# Mutating a nanobody against an archaeal nascent polypeptide-associated complex protein

The target is the nascent polypeptide-associated complex protein from Euryarchaeota.

Target sequence: MAKKPAGMRGINPKAMNQMMKQMGIDSSEIENVEQVIIRTADTEIIFDDASVTKVAAPGMLTYQVVGNPREVPRETPIPEEDIALVAEQTGKSQDEARAALKETGGDLAEAIMKLSE

Starting nanobody, numbered sequentially along the chain: QVQLVESGGGLVQAGGSLRLSCGASGTIFLLVIMGWYRQASGKQRELVASIAYGGTTNYADSVKGRFTISRDNAKNTVYLQMNSLKPEDTAVYYCKAIEDLLGEFYEYWGQGTQVTVSS

In silico complex, binder last:
């Protein structure tokens, strides 16, 4: 679990919480988060152990996400072993197997069927 | 840590206008509220205007209709447009920000900028 950073406090916590309530600001942790995924057109940013804080205010809803993300292409890389398997099973080239797997979204059986016509 | 820097204060004749700016810098998560307070000589510091991240504003009765607060969330900057200034608006104006950092709130103040309204 990531440790929260130390900060500077200007007033006591009770007075601060009353001010937040008066301004309609609610900040709370989302418990038991397993994963956060930010998916764009061509990439995914993935947090496998994020701390997430929800901040709600009039007209605004914000989530703070803290963790160690990884960024991957949205198009799933095709495993070399899958390419080799499709090529072996169909008698086609590695390039032909890769293309078939790309067309089928990584589905081995469907790729093999395409190439065995 | 958040640092606040005010600018735009000065001397102006009654009826005039000033625009105050306050920029936040440093390691910033979310400034949920930014605002302006003022302290006239011999008086307690008082709220002038505040603005939440979502745009909700609050004004002291004495400045309603004359002052407008706004913020640029991308620049973490708050502004106070002060119109129809009166001698009683004379004060040191302080920028304040409240940061929500992982569910804990931190308060920061600027050093203040003097506004003087002459007759």
């Amino acid at each position: 679990m990531a440790k929260k950073p130390a900060g500077m406090r200007g007033i006591n916590p009770k007075a601060m919480n009353q001010m937040m309530k008066q301004m309609g600001i609610d900040s709370s942790e989302i418990e038991n988060v397993e994963q956060v995924i930010i998916r764009t057109a061509d990439t995914e940013i993935i947090f496998d152990d994020a701390s997430v804080t929800k901040v709600a205010a009039p007209g605004m809803l914000t989530y703070q996400v803290v963790g160690n993300p990884r960024e991957v292409p949205r198009e799933t890389p095709i495993p070399e072993e899958d390419i080799a398997l499709v090529a072996e099973q169909t008698g086609k080239s590695q390039d032909e197997a890769r293309a078939a797997l790309k067309e089928t979204g990584g589905d081995l059986a469907e790729a093999i069927m395409k190439l065995s016509e | 840590q958040v640092q606040l820097v005010e600018s735009g204060g000065g001397l102006v004749q009654a009826g005039g206008s000033l625009r105050l700016s306050c920029g936040a810098s440093g390691t910033i998560f979310l400034l949920v509220i930014m605002g302006w307070y003022r302290q006239a000589s011999g008086k307690q510091r008082e709220l002038v205007a505040s603005i939440a991240y979502g745009g909700t504003t609050n004004y002291a009765d004495s400045v309603k209709g004359r002052f407008t607060i706004s913020r640029d969330n991308a620049k973490n900057t708050v502004y106070l447009q002060m119109n129809s200034l009166k001698p009683e608006d004379t004060a040191v104006y302080y920028c304040k920000a409240i940061e929500d950092l992982l569910g804990e709130f931190y308060e920061y103040w600027g050093q203040g900028t003097q506004v003087t309204v002459s007759s």

Every structure and binding effect described here is computed, not measured.

## Trial 1: G54K + Y108M

G54K + Y108M is predicted to impair binding. It adds a positive charge to CDR2 and removes a CDR3 ring. Neither the variant nor its parent, the starting design, docks reliably, so contacts cannot explain the loss.

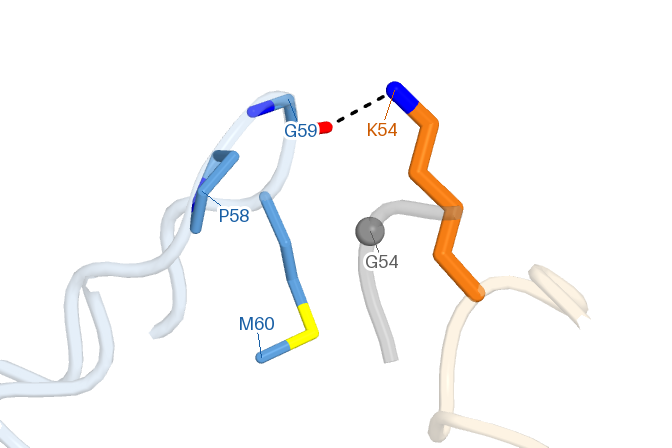
G54K near target P58, G59 and M60, with the old side chain gray, the new one orange and target residues blue. Throughout, dashed lines are the polar contacts of just the one model drawn; the text follows the consensus of the predictions, so the two can differ.

## Trial 2: G54E + L102Y

G54E + L102Y is predicted to be deleterious too. An acid replaces the same CDR2 glycine and CDR3 gains a ring, but the pose remains uncertain.

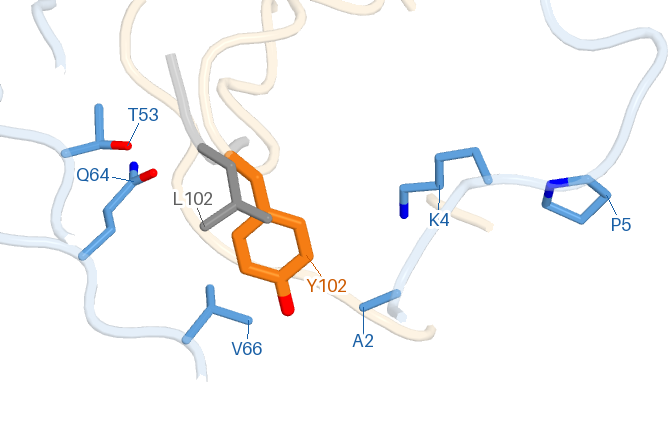
L102Y with target K4, T53, Q64 and V66.

## Trial 3: Y53E + E107N

The prediction for Y53E + E107N is impaired binding. CDR2 trades a ring for a charge while CDR3 loses an acid. There is still no trustworthy interface to interpret, and the starting design remains the parent.

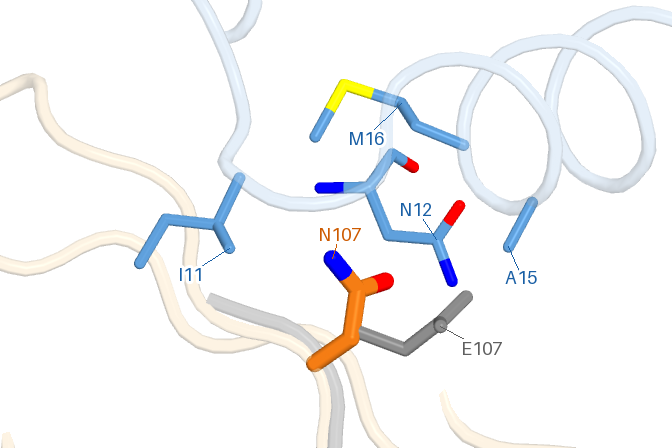
E107N with target I11, N12, A15 and M16, the old binder laid onto the new pose.

## Trial 4: I33V + F105Y

I33V + F105Y is predicted to improve binding and becomes the parent. A defined pose emerges: V33 in CDR1 rests against target M20 and M23, and Y105 in CDR3 covers target M16, N17 and M20. These residues are helical, and their flexible, nonpolar methionines can mold around both branched and aromatic side chains. Either mutation could be responsible.

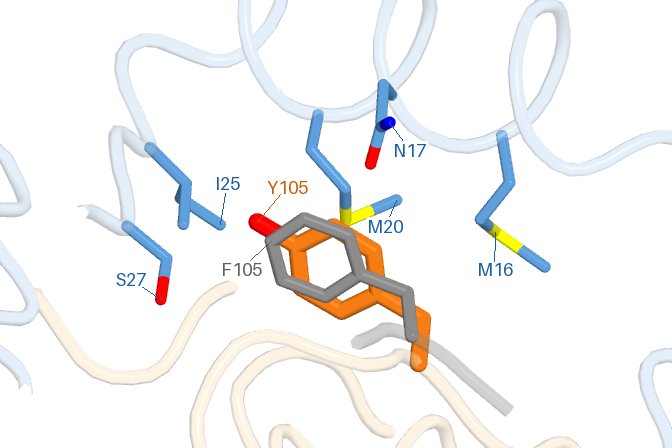
F105Y with target M16, N17 and M20.

## Trial 5: F29W + Y53I

F29W + Y53I is predicted to be beneficial and is carried forward. In CDR1, W29 lies on target Q64 and V66, as the phenylalanine did. In CDR2, I53 takes over the tyrosine's contact with target M60. Since the partners are unchanged, the gain may reflect a closer fit to these strand residues.

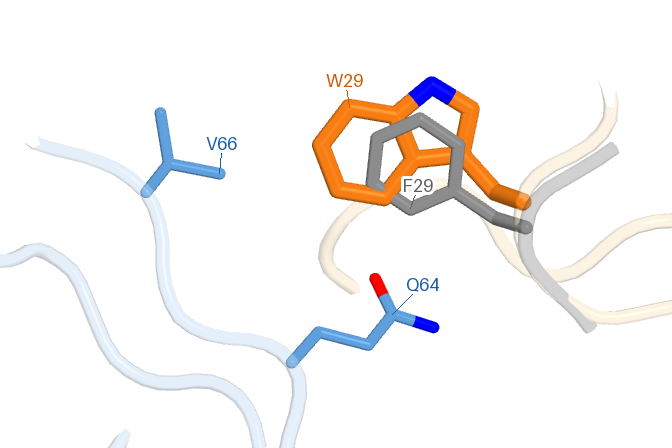
F29W with target Q64 and V66.

## Trial 6: V32F + K96R

V32F + K96R is predicted to impair binding severely. The parent's V32 in CDR1 nestles against target I25, while K96 in CDR3 has no lasting contact. The variant no longer docks reliably, perhaps because a ring is too bulky at position 32.

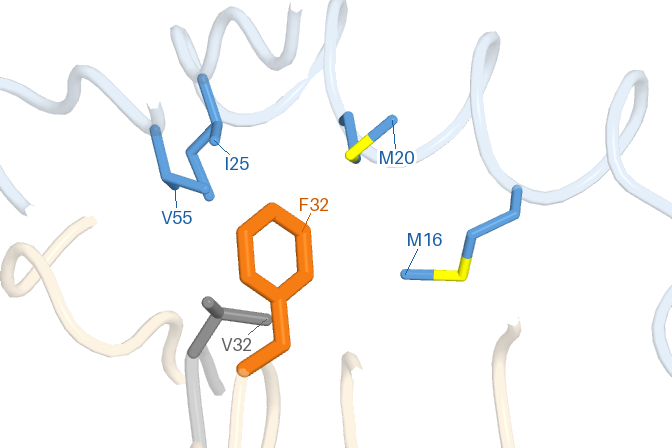
V32F with target M16, M20, I25 and V55.

## Trial 7: V32L + Y106P

V32L + Y106P is predicted to be deleterious. L32 meets target M16 and M20 instead of I25, and P106 in CDR3 grazes target M8 and G10, where the tyrosine had no stable partner. The pose moves, adding contacts with target M23 and I11 but breaking V33's contact with target M20 and the hydrogen bonds from D100 and L102 to target S27 and Q64. Extra bulk at 32 or proline's constraint on the loop could cause the shift.

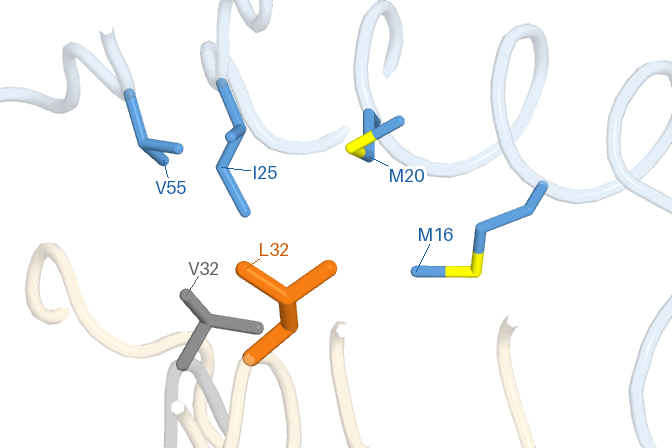
V32L with target M16, M20, I25 and V55.

## Trial 8: L102F + Y105F

Binding is predicted to be impaired by L102F + Y105F. Like the leucine, F102 touches target V66 and hydrogen-bonds through its backbone to target Q64. F105 keeps the tyrosine's helix contacts and adds target S27. Nothing here accounts for the loss, though the missing hydroxyl may matter.

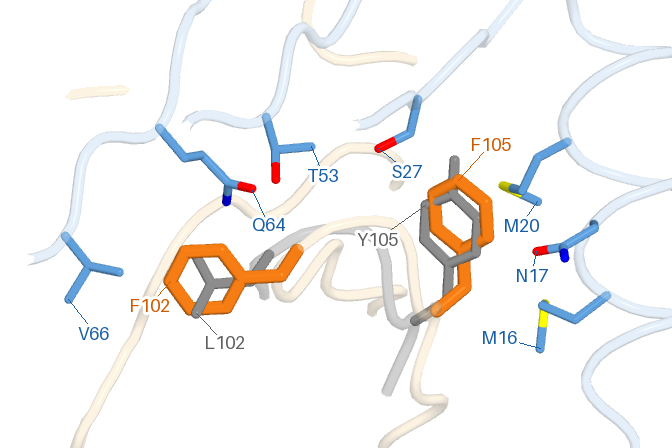
L102F + Y105F with target M16, N17, M20, S27, Q64 and V66.

## Trial 9: Y106F + Y108S

Y106F + Y108S is predicted to be deleterious. Neither CDR3 tyrosine engages the target consistently in the parent. F106 now lies along target M8, R9 and G10, while S108 stays free. Contacts also form with target M23 and S51, but W29 leaves target Q64, which may outweigh these additions.

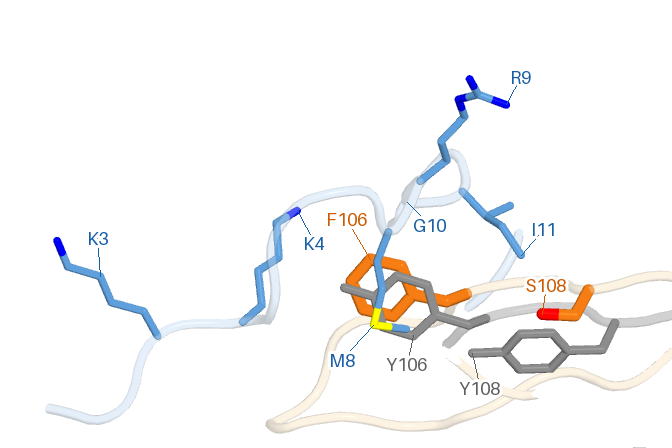
Y106F + Y108S with target K4, M8, R9 and G10.

## Trial 10: D100S + L102Y

D100S + L102Y is predicted to be neutral, so the parent stays. S100 preserves the aspartate's hydrogen bond to target S27 and its backbone bond to target Q64, suggesting that neither needs a charge. Y102 leaves target Q64 and V66 for K4, P5 and M8, and its backbone bonds to target T53. In the shifted pose, E104 gains a salt bridge to target K4, but W29 and L30 lose target Q64 and T62. The changes seem to cancel.

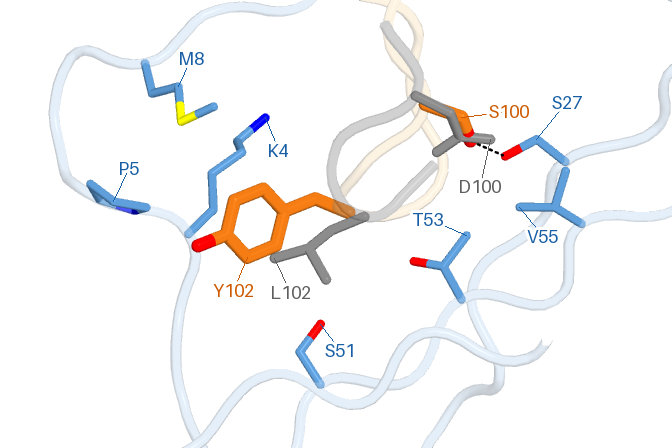
D100S + L102Y with target K4, P5, M8, S27 and T53.

## Trial 11: L30Y + E107F

L30Y + E107F is predicted to be strongly deleterious. In the parent, L30 in CDR1 sits on target V55 and T62, and E107 skims target A6, G7, M8 and M16. With rings at both positions the pose becomes uncertain, possibly through crowding.

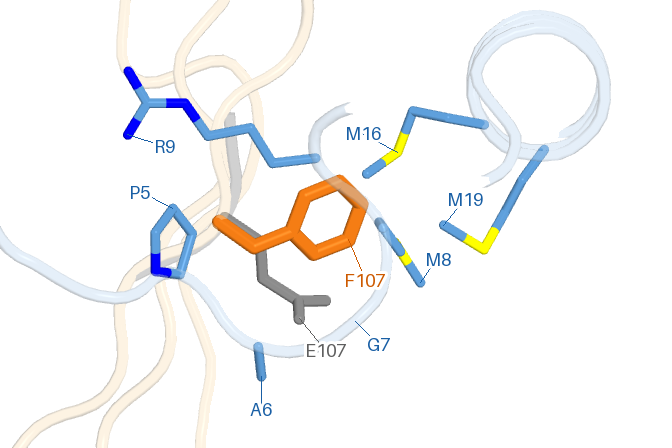
E107F with target A6, G7, M8 and M16, the variant laid onto the earlier design's pose.

## Trial 12: L30I + Y105M

L30I + Y105M is predicted to impair binding. I30 retains target V55 and T62, but M105 reaches only target M16, giving up N17 and M20. Although A52 gains target M23 and I25, a thin chain probably covers the helix less well than a ring.

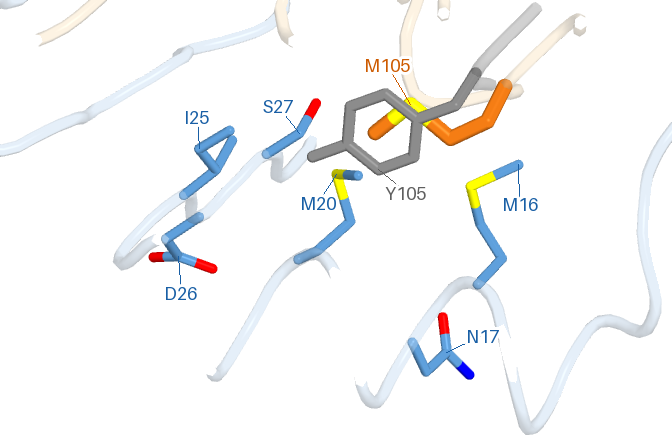
Y105M with target M16, N17 and M20.

## Trial 13: A52K + D100E

For A52K + D100E, the predicted effect is strongly deleterious, and the pose is no longer dependable. Lysine puts a long, charged chain in CDR2 where alanine brushed the nonpolar target I25. Glutamate may overreach the spacing that let D100 bond to target S27 and Q64. Either could disrupt docking.

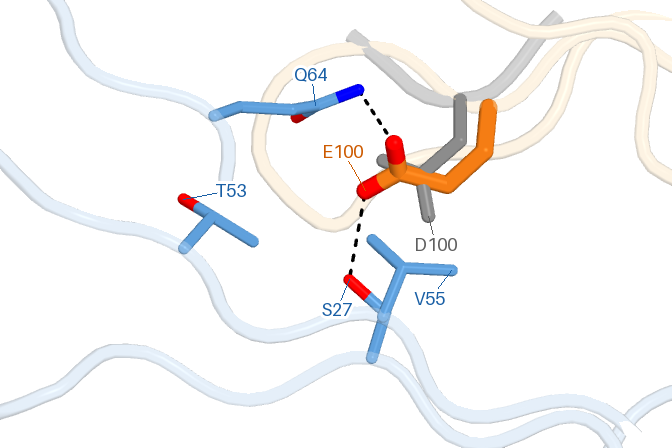
D100E with target S27, T53, V55 and Q64.

## Trial 14: T56I + I98Y

T56I + I98Y is predicted to improve binding, making it the new parent. T56 in CDR2 only grazed target P58, whereas I56 leans on target M23. In CDR3, Y98 keeps the isoleucine's contacts with target M16 and M20 and extends to M19. V32 and A52 also gain target M20 and M23, respectively. Fuller burial of the helix's methionines is a plausible explanation.

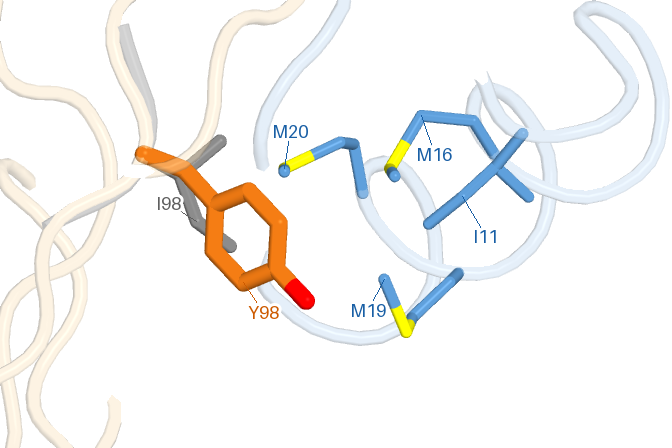
I98Y with target I11, M16, M19 and M20.

## Trial 15: I53E + E107N

I53E + E107N is predicted to impair binding greatly, leaving no reliable pose. The parent's I53 rests on target M60, while E107 hardly reaches target M8. A carboxylate is a poor partner for methionine, making position 53 the likelier cause, but trial 3 also paired E53 with N107, so their effects cannot be separated.

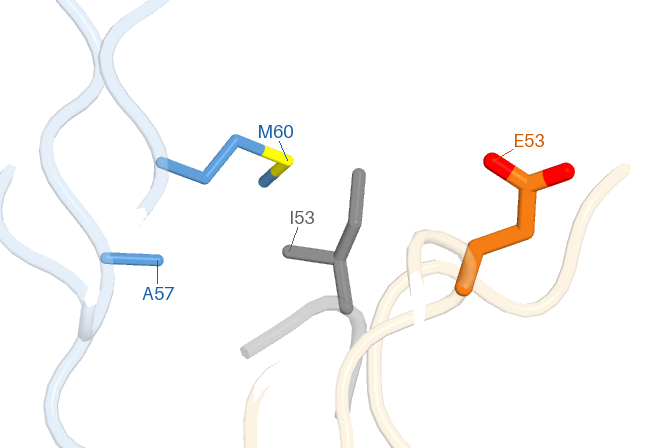
I53E with target A57 and M60.

## Trial 16: I56K + E107L

I56K + E107L is predicted to be deleterious. K56 still touches target M23 and adds a hydrogen bond to the backbone of target Q22. L107, like the glutamate, only skims the loop around target M8. The contacts show no clear cause, though the new bond may not repay the cost of partly burying a charge.

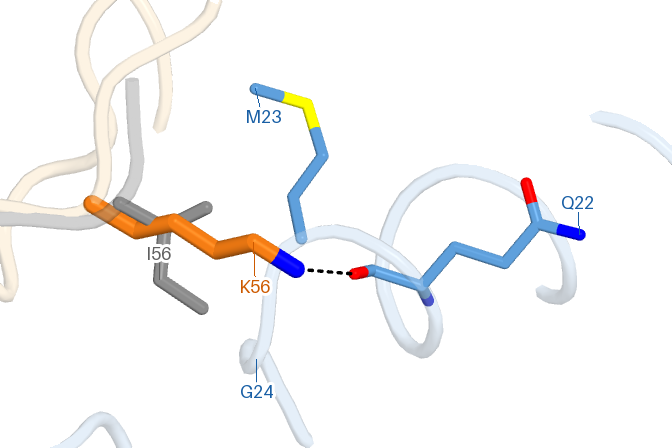
I56K with target Q22, M23 and G24.

## Trial 17: D100N + L101V

D100N + L101V is predicted to be beneficial and is kept. N100 preserves the hydrogen bond to target S27 and the backbone bond to target Q64. Next to it in CDR3, L101 lay against target K4, whereas V101 just brushes target Q64. Contacts do not explain the gain, though a neutral amide may be easier to bury than an acid.

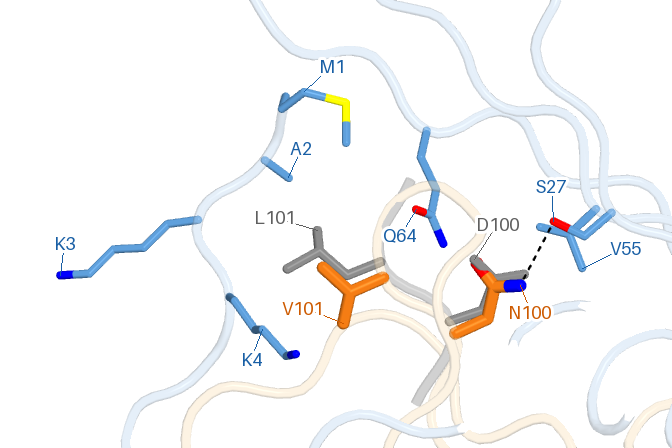
D100N + L101V with target K4, S27, V55 and Q64.

## What the target wants from a binder

The best design is that of trial 17, carrying F29W + I33V + Y53I + T56I + I98Y + D100N + L101V + F105Y. It is predicted to bind far better than the start, with moderate confidence in the modelled interface.

Final sequence: QVQLVESGGGLVQAGGSLRLSCGASGTIWLLVVMGWYRQASGKQRELVASIAIGGITNYADSVKGRFTISRDNAKNTVYLQMNSLKPEDTAVYYCKAYENVLGEYYEYWGQGTQVTVSS

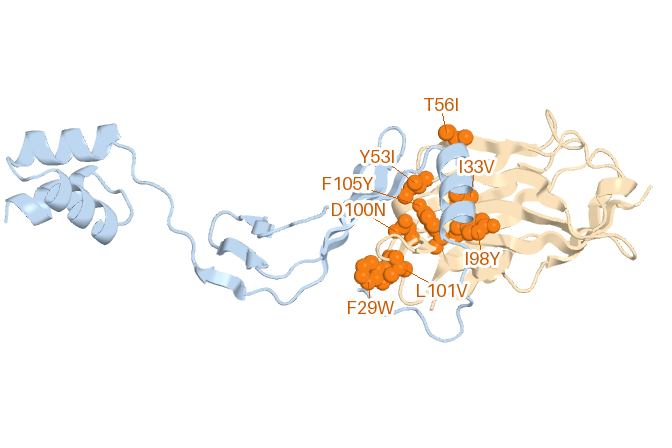
The final complex, with the target pale blue, the binder pale orange and side chains that differ from the start as orange spheres.

Mutations came in pairs, so preferences at single positions are inferences. The predictions favor nonpolar coverage of the target's helical M16, M19, M20 and M23, using tyrosines at binder positions 98 and 105 and compact aliphatic residues at 32, 33, 52 and 56. Binder Y106 and Y108 add contacts with target M8 in the final model.

On the target's strands, they favor binder W29 over Q64 and V66, binder L30 on V55 and T62, and binder I53 on M60. A short polar residue at binder position 100, asparagine in the best design, bonds to target S27, while the backbones of N100 and L102 bond to target Q64.

The predictions disfavor pairs that enlarge binder positions 30 or 32, put a charge at 52, 53, 54 or 56, lengthen 100, or replace Y105 or E107. They also discourage gaining peripheral contacts at the expense of those on the helix and strands.